# Shaping a minibinder for a fructose transporter subunit

A methionine on one of the target's helices offers a greasy foothold amid histidines and arginines. It belongs to fructose PTS transporter subunit IIA from Lactiplantibacillus pentosus, paired here with a 72-residue minibinder that meets it through two helices.

Target sequence: MSMNKEKVAIVTRLQLDAVDKKTAIKQIVEYLKVENFVTDKAKFIKEVFERENILPTYIGHEIGLPHSQSDSVSKPVVAIGRLMHPIVWNDENKVKLIFLIAVPKKHKDNIHLKIIAKLSRMLMHEDFRQILLVEGDEKVREIMLKEGSLIE

Starting binder: GEEEEEKESRRKFAMDMFENFMKQAKKKLKKLMKKLEKSGDDEDVKEEVKNTLKAIIEESEYYMDVLLSALQ

Predicted starting complex, target first:
């Protein structure tokens, strides 16, 4: 199958009850392990934090984009986490929406950056952000898939 | 109208992303350059600086692309 045309799965965890960034990321990755997107939970969490420690992935507007391209990922996925209450991401910045981006290492370099760019273009739209903040799993998955593939 | 407000909102969002990125990149590089100076050009610290610069270069490209898309 063509790796360049692989669709990105969308997974939602819209009632995260985590008090900090570490717990929120761990809860999301645990779900990705249960859903067979991640094969080595501990290794993948470590890799996500290694990237996060270079430059925090807070992009403003209470959104964080933790990510890693990893051998511990079996297929590409974006996990959308919504915190019940905003949590501190770094310094004074708080996050309510997390897009955890997991991509297998076999893809070309920078595929995760293309996904982030596409997400950012979608997130520029206030009505799109409102749907992500208030709607349930089915509507959120629907709007994400309606916008087309996050790759391309 | 609403179209003008939406355009302005999108451009502000994209600019906020870029400004936040630049602020964090500047802060990180300042901290690393001080660390490098205090370490006497330690090779592990130099590698950390190189990796951070690579990440900044790669990520700045997509923030610019997002800004460009907000102009259209």
């Amino acid at each position: 199958m063509s790796m360049n045309k692989e669709k990105v799965a969308i997974v939602t965890r819209l009632q995260l009850d985590a008090v900090d960034k570490k717990t929120a990321i761990k809860q999301i990755v645990e779900y990705l392990k249960v859903e067979n997107f991640v094969t080595d939970k501990a290794k993948f969490i470590k890799e996500v934090f290694e990237r996060e420690n270079i430059l925090p992935t807070y992009i403003g507007h209470e959104i964080g984009l933790p990510h890693s391209q990893s051998d511990s990922v079996s297929k590409p996925v974006v996990a959308i986490g919504r915190l019940m209450h905003p949590i501190v991401w770094n310094d004074e910045n708080k996050v309510k929406l997390i897009f955890l981006i997991a991509v297998p290492k076999k893809h070309k370099d920078n595929i995760h950056l293309k996904i982030i760019a596409k997400l950012s273009r979608m997130l520029m739209h206030e009505d799109f952000r409102q749907i992500l903040l208030v709607e349930g799993d089915e509507k959120v998955r629907e709007i994400m898939l309606k916008e087309g593939s996050l790759i391309e | 109208g609403e179209e003008e407000e939406e355009k302005e909102s999108r451009r502000k969002f994209a600019m906020d992303m870029f400004e936040n990125f630049m602020k964090q990149a500047k802060k990180k590089l300042k901290k690393l350059m001080k660390k490098l100076e205090k370490s006497g050009d330690d090779e592990d610290v130099k590698e950390e600086v190189k990796n951070t610069l690579k990440a900044i270069i790669e990520e700045s490209e997509y923030y610019m692309d997002v800004l460009l898309s907000a102009l259209q």

Every structure and every effect on binding described here is computed, not measured. Each design makes replacements in the current lead, the best binder so far, and is compared with it.

## 1. R10I+F13E

Does R10I+F13E give the target a stronger predicted partner than the starting binder?

Result: No, a far weaker one. In the binder's first helix, Arg10 rests against target Met124 and His125, while Phe13 nestles among target His61, Leu123, Met124 and Arg129. The variant cannot be placed reliably on the target. Burying glutamate in a largely nonpolar pocket is a plausible cause, though neither replacement is tested alone.

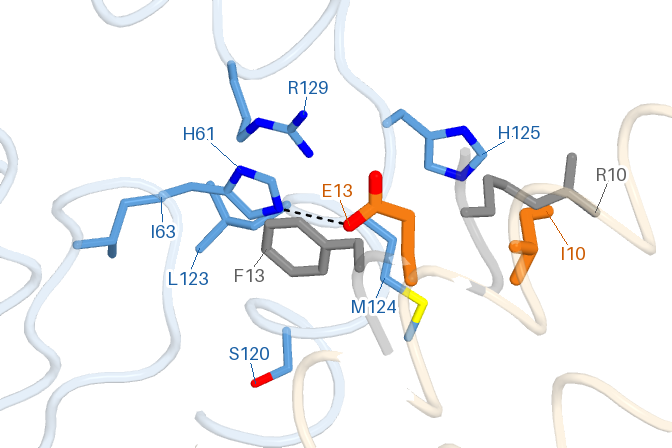
R10I+F13E, with old side chains gray, new ones orange and target residues, including His61, Met124 and His125, blue. These views use one predicted model apiece and draw its polar contacts as dashes; the text follows the consensus of the predictions, so the two can differ.

## 2. K23F

What is K23F predicted to do to binding?

Result: Likely nothing. Neither lysine nor phenylalanine at this first-helix position keeps steady contact with the target. Neighbouring binder Gln24 loses its contacts with target Pro56, Tyr58 and Asn90, at no evident cost.

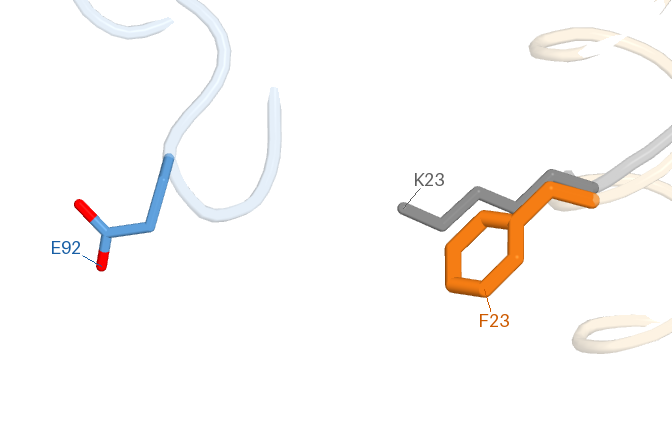
K23F near target Glu92.

## 3. R10H+Q24N

Would dropping R10H+Q24N from the panel mean missing a better binder?

Result: No, it is predicted to bind about the same. Binder His10 still lies against target Met124 and His125, adding a hydrogen bond to the latter. The shorter Asn24 keeps target Pro56 and Asn90 but loses the bond to the Tyr58 backbone. Gain and loss may cancel.

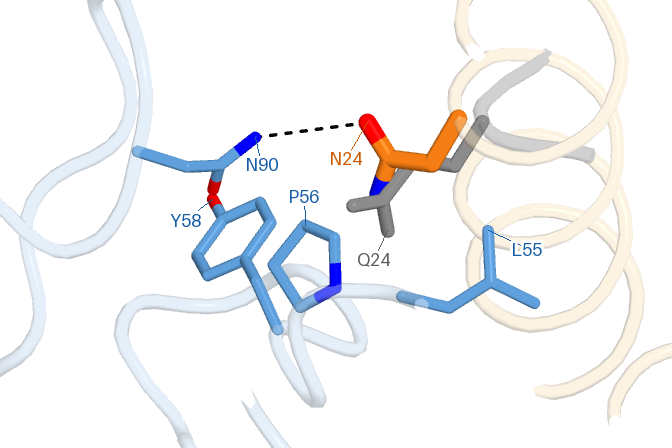
Q24N beside target Pro56, Tyr58 and Asn90.

## 4. Y62V

Claim: the Y62V variant and the current lead are predicted to bind about equally. True or false?

Result: False; the variant binds better in the prediction and becomes the current lead. On the binder's second helix, valine meets target Leu113, Ile116 and Ala117, just as tyrosine does, and binder Phe21 gains contact with target Leu55. A compact side chain probably lets the binder settle more comfortably against this nonpolar helix face.

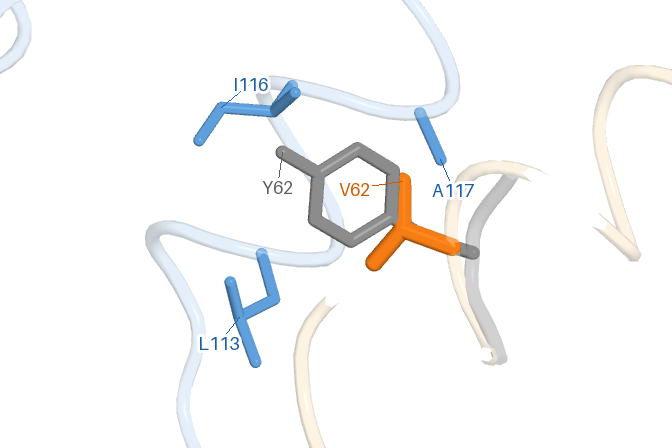
Y62V against target Leu113, Ile116 and Ala117.

## 5. M17Y+K27I

Does M17Y+K27I make for a better or a worse predicted binder?

Result: A worse one. In the first helix, Met17 touches target Ile59 and Ser120, whereas Tyr17 keeps only Ile59. Ile27 cannot form the salt bridge that Lys27 makes with target Asp91. Binder Phe21, Tyr63 and Val66 also lose target Leu55, Ile59 and Ser120, respectively. Either replacement could contribute.

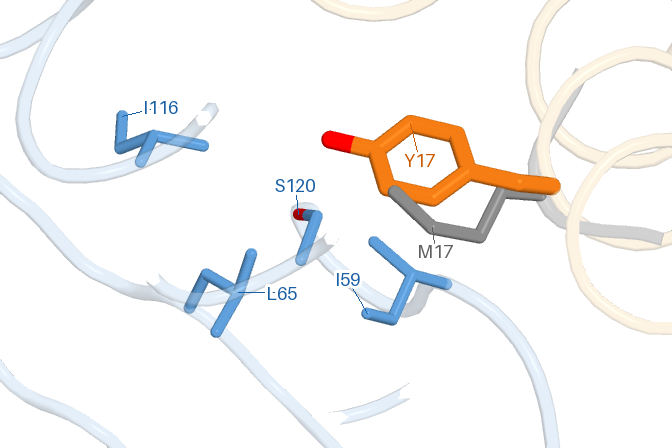
M17Y among target Ile59, Leu65, Ile116 and Ser120.

## 6. M17Y

Would M17Y alone be preferred over the current lead for engaging the target?

Result: No, the current lead is predicted to bind better. Tyr17 touches target Ile59 and even hydrogen-bonds to Ser120, yet binder Phe21, Tyr63 and Val66 lose the same contacts as in the previous design. Tyrosine is thus enough to do harm, perhaps because its rigid ring props the surfaces apart.

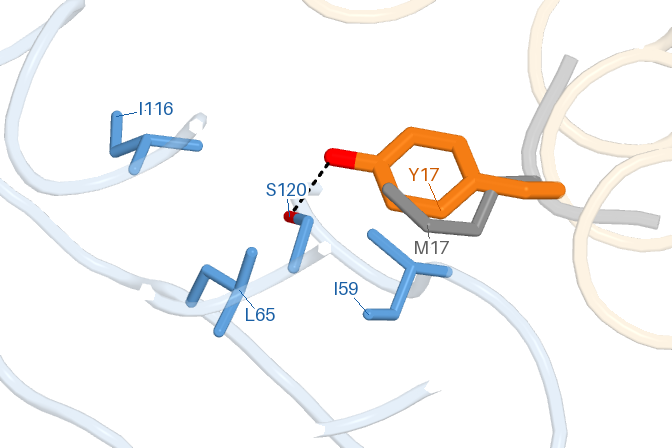
M17Y with target Ile59, Leu65, Ile116 and Ser120.

## 7. K50E

Is K50E expected to give the target a stronger partner than the current lead?

Result: No, an equivalent one. Position 50, on the binder's second helix, has no lasting contact with the target in either form, which probably explains why reversing its charge matters so little.

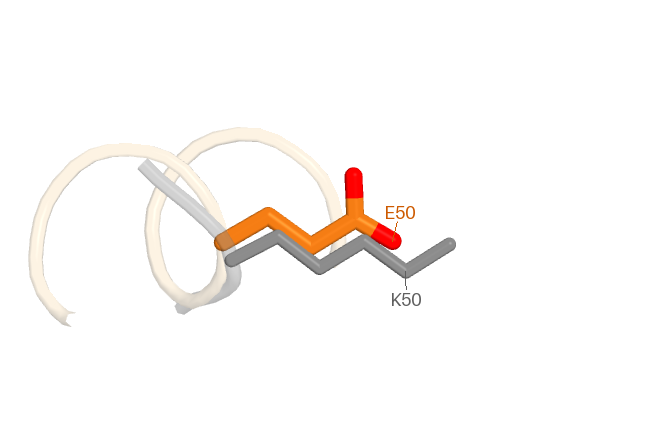
K50E, with no target residue near enough to draw.

## 8. Q24L

What is Q24L likely to do to modelled binding?

Result: Likely nothing. In the current lead, Gln24 only grazes target Leu55, Pro56, Asn90 and Asn93. Leucine sits just as loosely by these loops, so there seems to be little to lose or gain.

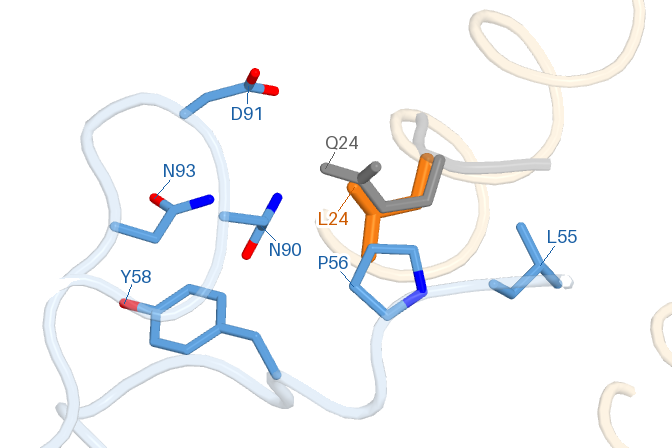
Q24L near target Leu55, Pro56, Tyr58 and Asn90.

## 9. D16N+A25R

Would leaving out D16N+A25R mean missing a better binder?

Result: No, drop it; predicted binding declines sharply. Binder Asp16 hydrogen-bonds to target His61, whereas neutral Asn16 merely brushes Gly60 and His61. Further along the first helix, Arg25 skims target Leu55 as alanine does, and binder Phe21 and Tyr63 lose target Leu55 and Ile59. The missing bond, arginine's bulk or both may be responsible.

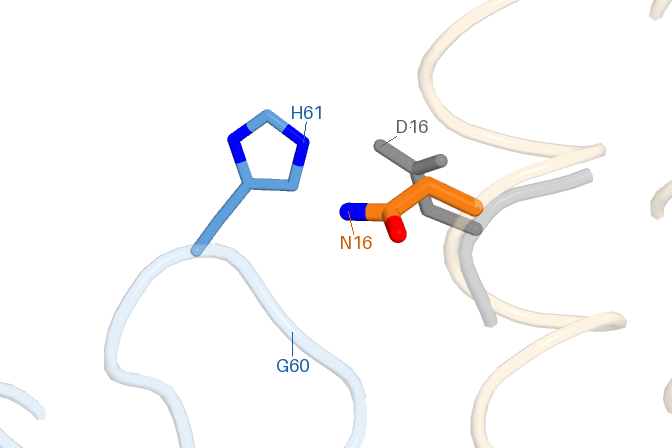
D16N beside target Gly60 and His61.

## 10. Q24E+E58V

True or false: Q24E+E58V and the current lead have about equal predicted affinity?

Result: True. Binder Glu24 hydrogen-bonds to target Asn90 but brings its negative charge close to Asp91, possibly offsetting the benefit. On the second helix, Val58 hardly reaches target Asn110 and Leu113, much like glutamate. The loss of binder Phe21 and Tyr63 contacts recurs, here without a clear penalty.

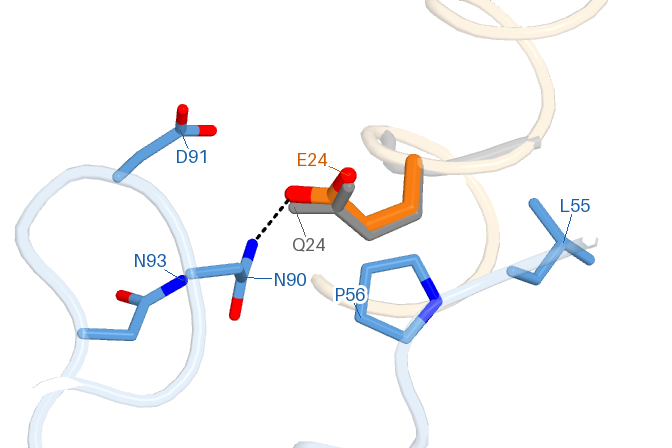
Q24E near target Asn90, Asp91 and Asn93.

## 11. K28I+V62F

Is K28I+V62F predicted to turn the current lead into a better or a worse binder?

Result: A far worse one. Binder Lys28 hydrogen-bonds to the backbone of target Asn53 and Ile54, which isoleucine's side chain cannot do. Phe62 keeps target Ile116 and Ala117 but trades Leu113 for Ser120, while binder Tyr63 and Val66 lose target Ile59 and Ser120. Crowding by the ring would agree with design 4, though the lost bonds may matter too.

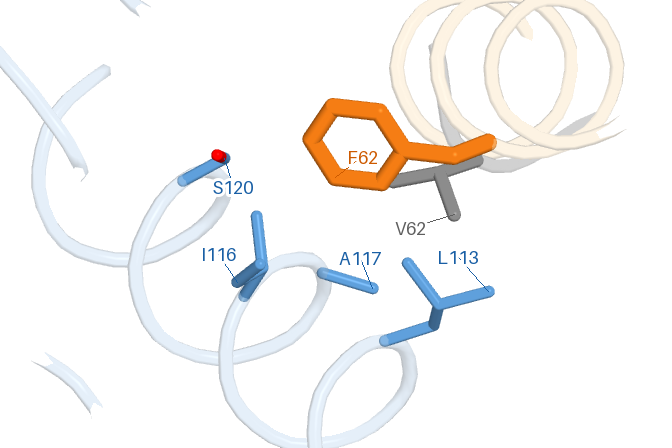
V62F against target Leu113, Ile116, Ala117 and Ser120.

## 12. E59K

Would the E59K variant be preferred over the current lead?

Result: No; neither is predicted to bind better. Glu59, on the second helix, forms a salt bridge with target Arg51, while lysine only skirts target Leu55, Thr57 and His67. Binder Phe21, Lys28 and Tyr63 also shed contacts. The contacts do not explain why these losses are tolerated.

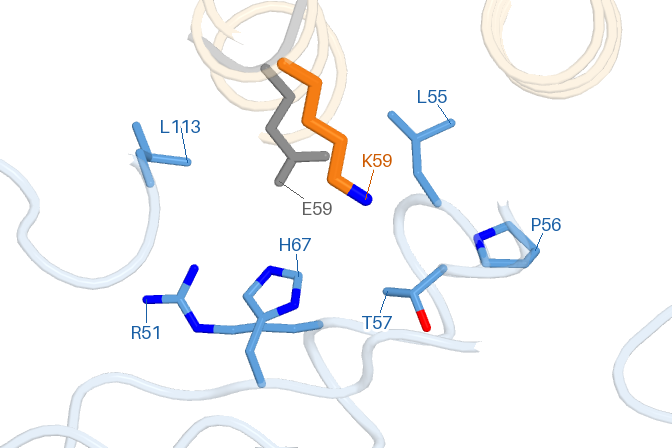
E59K near target Arg51, Leu55, Thr57 and His67.

## 13. F13Y+Y63F

Does F13Y+Y63F offer the target a stronger predicted partner?

Result: No, an equivalent one. Binder Tyr13 occupies the pocket of target His61, Leu123, Met124 and Arg129, though it loses Ile63. On the second helix, Phe63 still leans on target Ile59. At both binder positions, the ring appears to matter more than the hydroxyl.

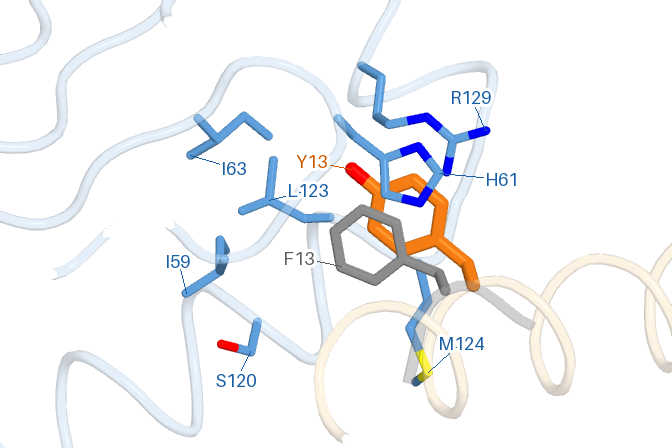
F13Y among target His61, Leu123, Met124 and Arg129.

## 14. M17L+S69Y

What effect is M17L+S69Y expected to have on binding?

Result: Likely none. Binder Leu17 keeps target Ile59 and lets go of Ser120. Near the end of the second helix, Tyr69 retains serine's contact with target Arg121 and adds Met124, but the pair brings no net gain.

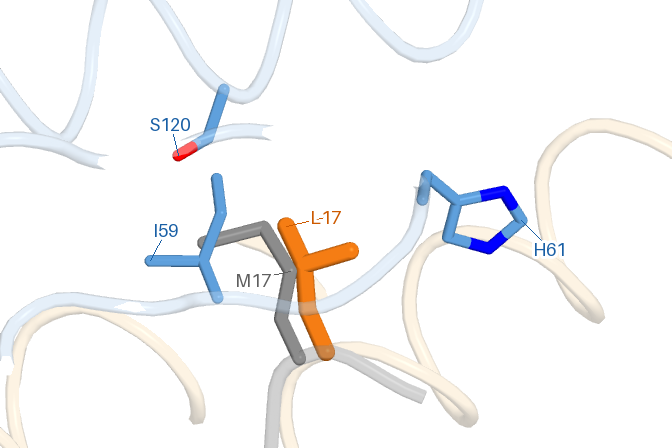
M17L beside target Ile59, His61 and Ser120.

## 15. S69R

Would setting S69R aside mean overlooking a better binder?

Result: No, its computed binding is about the same. Arg69 still lies against target Arg121, now pairing like charges, and binder Phe21, Tyr63 and Val66 lose contacts. A salt bridge gained between binder Asp65 and target Arg121 may partly compensate.

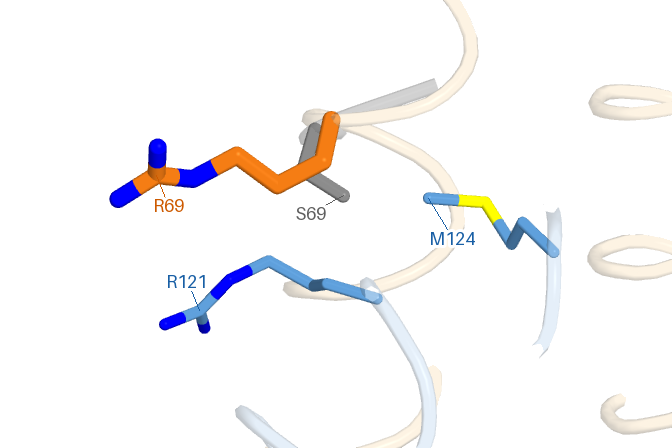
S69R near target Arg121 and Met124.

## 16. M17V+E58Q

Claim: M17V+E58Q and the current lead are modelled to bind about equally. True or false?

Result: False; the variant is predicted to bind better and becomes the current lead, with Y62V retained. Binder Val17 holds target Ile59 without reaching Ser120, and Gln58 settles against target Leu113, which glutamate only grazes. Valine may fit a tight space, and a neutral amide may suit leucine better than a charge does. Neither can be credited separately, and since Val58 brings no gain in design 10, removing the charge may not suffice.

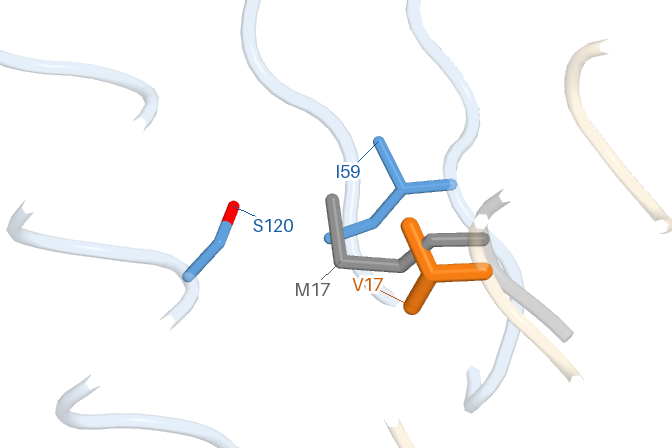
M17V beside target Ile59 and Ser120.

## 17. D16Q+Q24Y

Does D16Q+Q24Y yield a better or a worse binder in the prediction?

Result: A worse one. Binder Gln16 preserves the hydrogen bond to target His61, without aspartate's charge. Tyr24 bonds to target Asn90, Asp91 and Asn93 but gives up the bonds Gln24 now makes to the backbone of Pro56 and Tyr58. Binder Asn20 also loses target Ile59. The lost charge or backbone bonds may outweigh the additions.

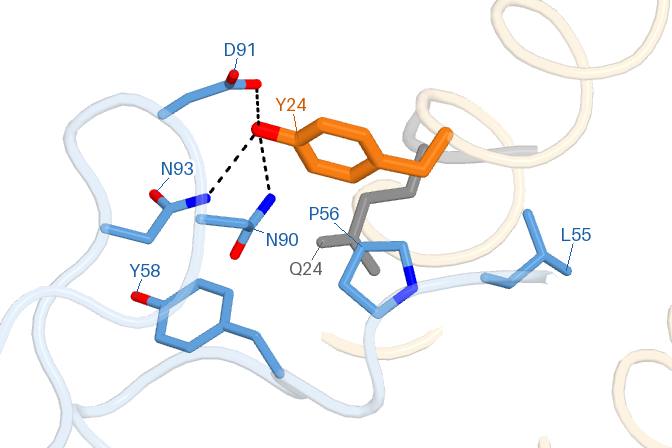
Q24Y among target Pro56, Tyr58, Asn90, Asp91 and Asn93.

## 18. V62Y+V66S

Would V62Y+V66S be preferred over the current lead for engaging the target?

Result: No, the current lead is predicted to bind far better. Binder Tyr62 keeps target Leu113 and swaps Ala117 for Ile116. One turn along, small, polar Ser66 scarcely meets target Ser120 and Met124, which valine covers. Binder Val17, Tyr63 and Ala70 lose target Ile59, Ile116 and Met124, respectively. Added bulk and lost nonpolar surface plausibly combine to unseat the helix.

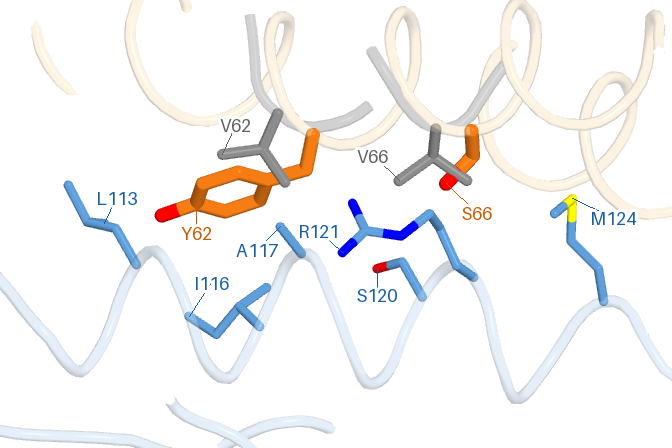
V62Y+V66S facing target Leu113, Ile116, Ser120 and Met124.

## 19. K26M

Does K26M give the target a stronger predicted partner than the current lead?

Result: No, an equivalent one. Neither lysine nor methionine at this first-helix position engages the target consistently, so the added nonpolar surface presumably goes unused.

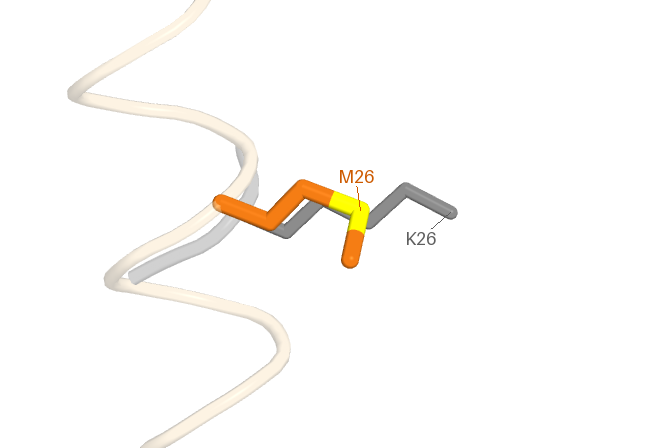
K26M, with no target residue close enough to show.

## What this target wants from a binder

The best overall is design 16, which carries M17V+E58Q+Y62V and is predicted to bind far better than the starting binder.

Final binder: GEEEEEKESRRKFAMDVFENFMKQAKKKLKKLMKKLEKSGDDEDVKEEVKNTLKAIIQESEVYMDVLLSALQ

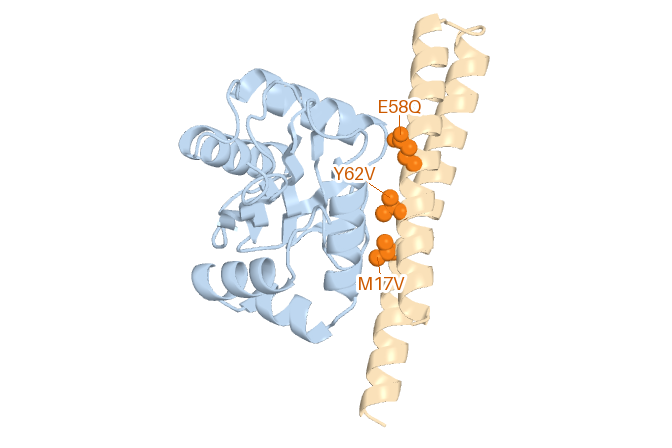
The final complex, with the target pale blue, the binder pale orange and side chains that differ from the start as orange spheres.

The predictions favor a closely fitted nonpolar core. Binder position 13 suits an aromatic ring, phenylalanine or tyrosine, in the pocket beside target Met124, and position 63 accepts either ring against target Ile59. Compact valine suits position 62, facing target Leu113 and Ala117. The best design also has Val17 on target Ile59, Val66 on Ser120 and Met124, and Gln58 on Leu113, although support for these comes from paired replacements.

Around that core, the favored design keeps binder Asp16 bonded to target His61, Lys27 paired with target Asp91, and Gln24 and Lys28 bonded to the target backbone. Binder positions 23, 26, 50, 59 and 69 tolerate the replacements tried, as does 24 in several designs.

The predictions argue against tyrosine at binder position 17 and aromatic bulk at 62. With less certainty, because each comes with another replacement, they also disfavor a negative charge at 13, serine at 66, tyrosine at 24, and giving up Asp16 or Lys28.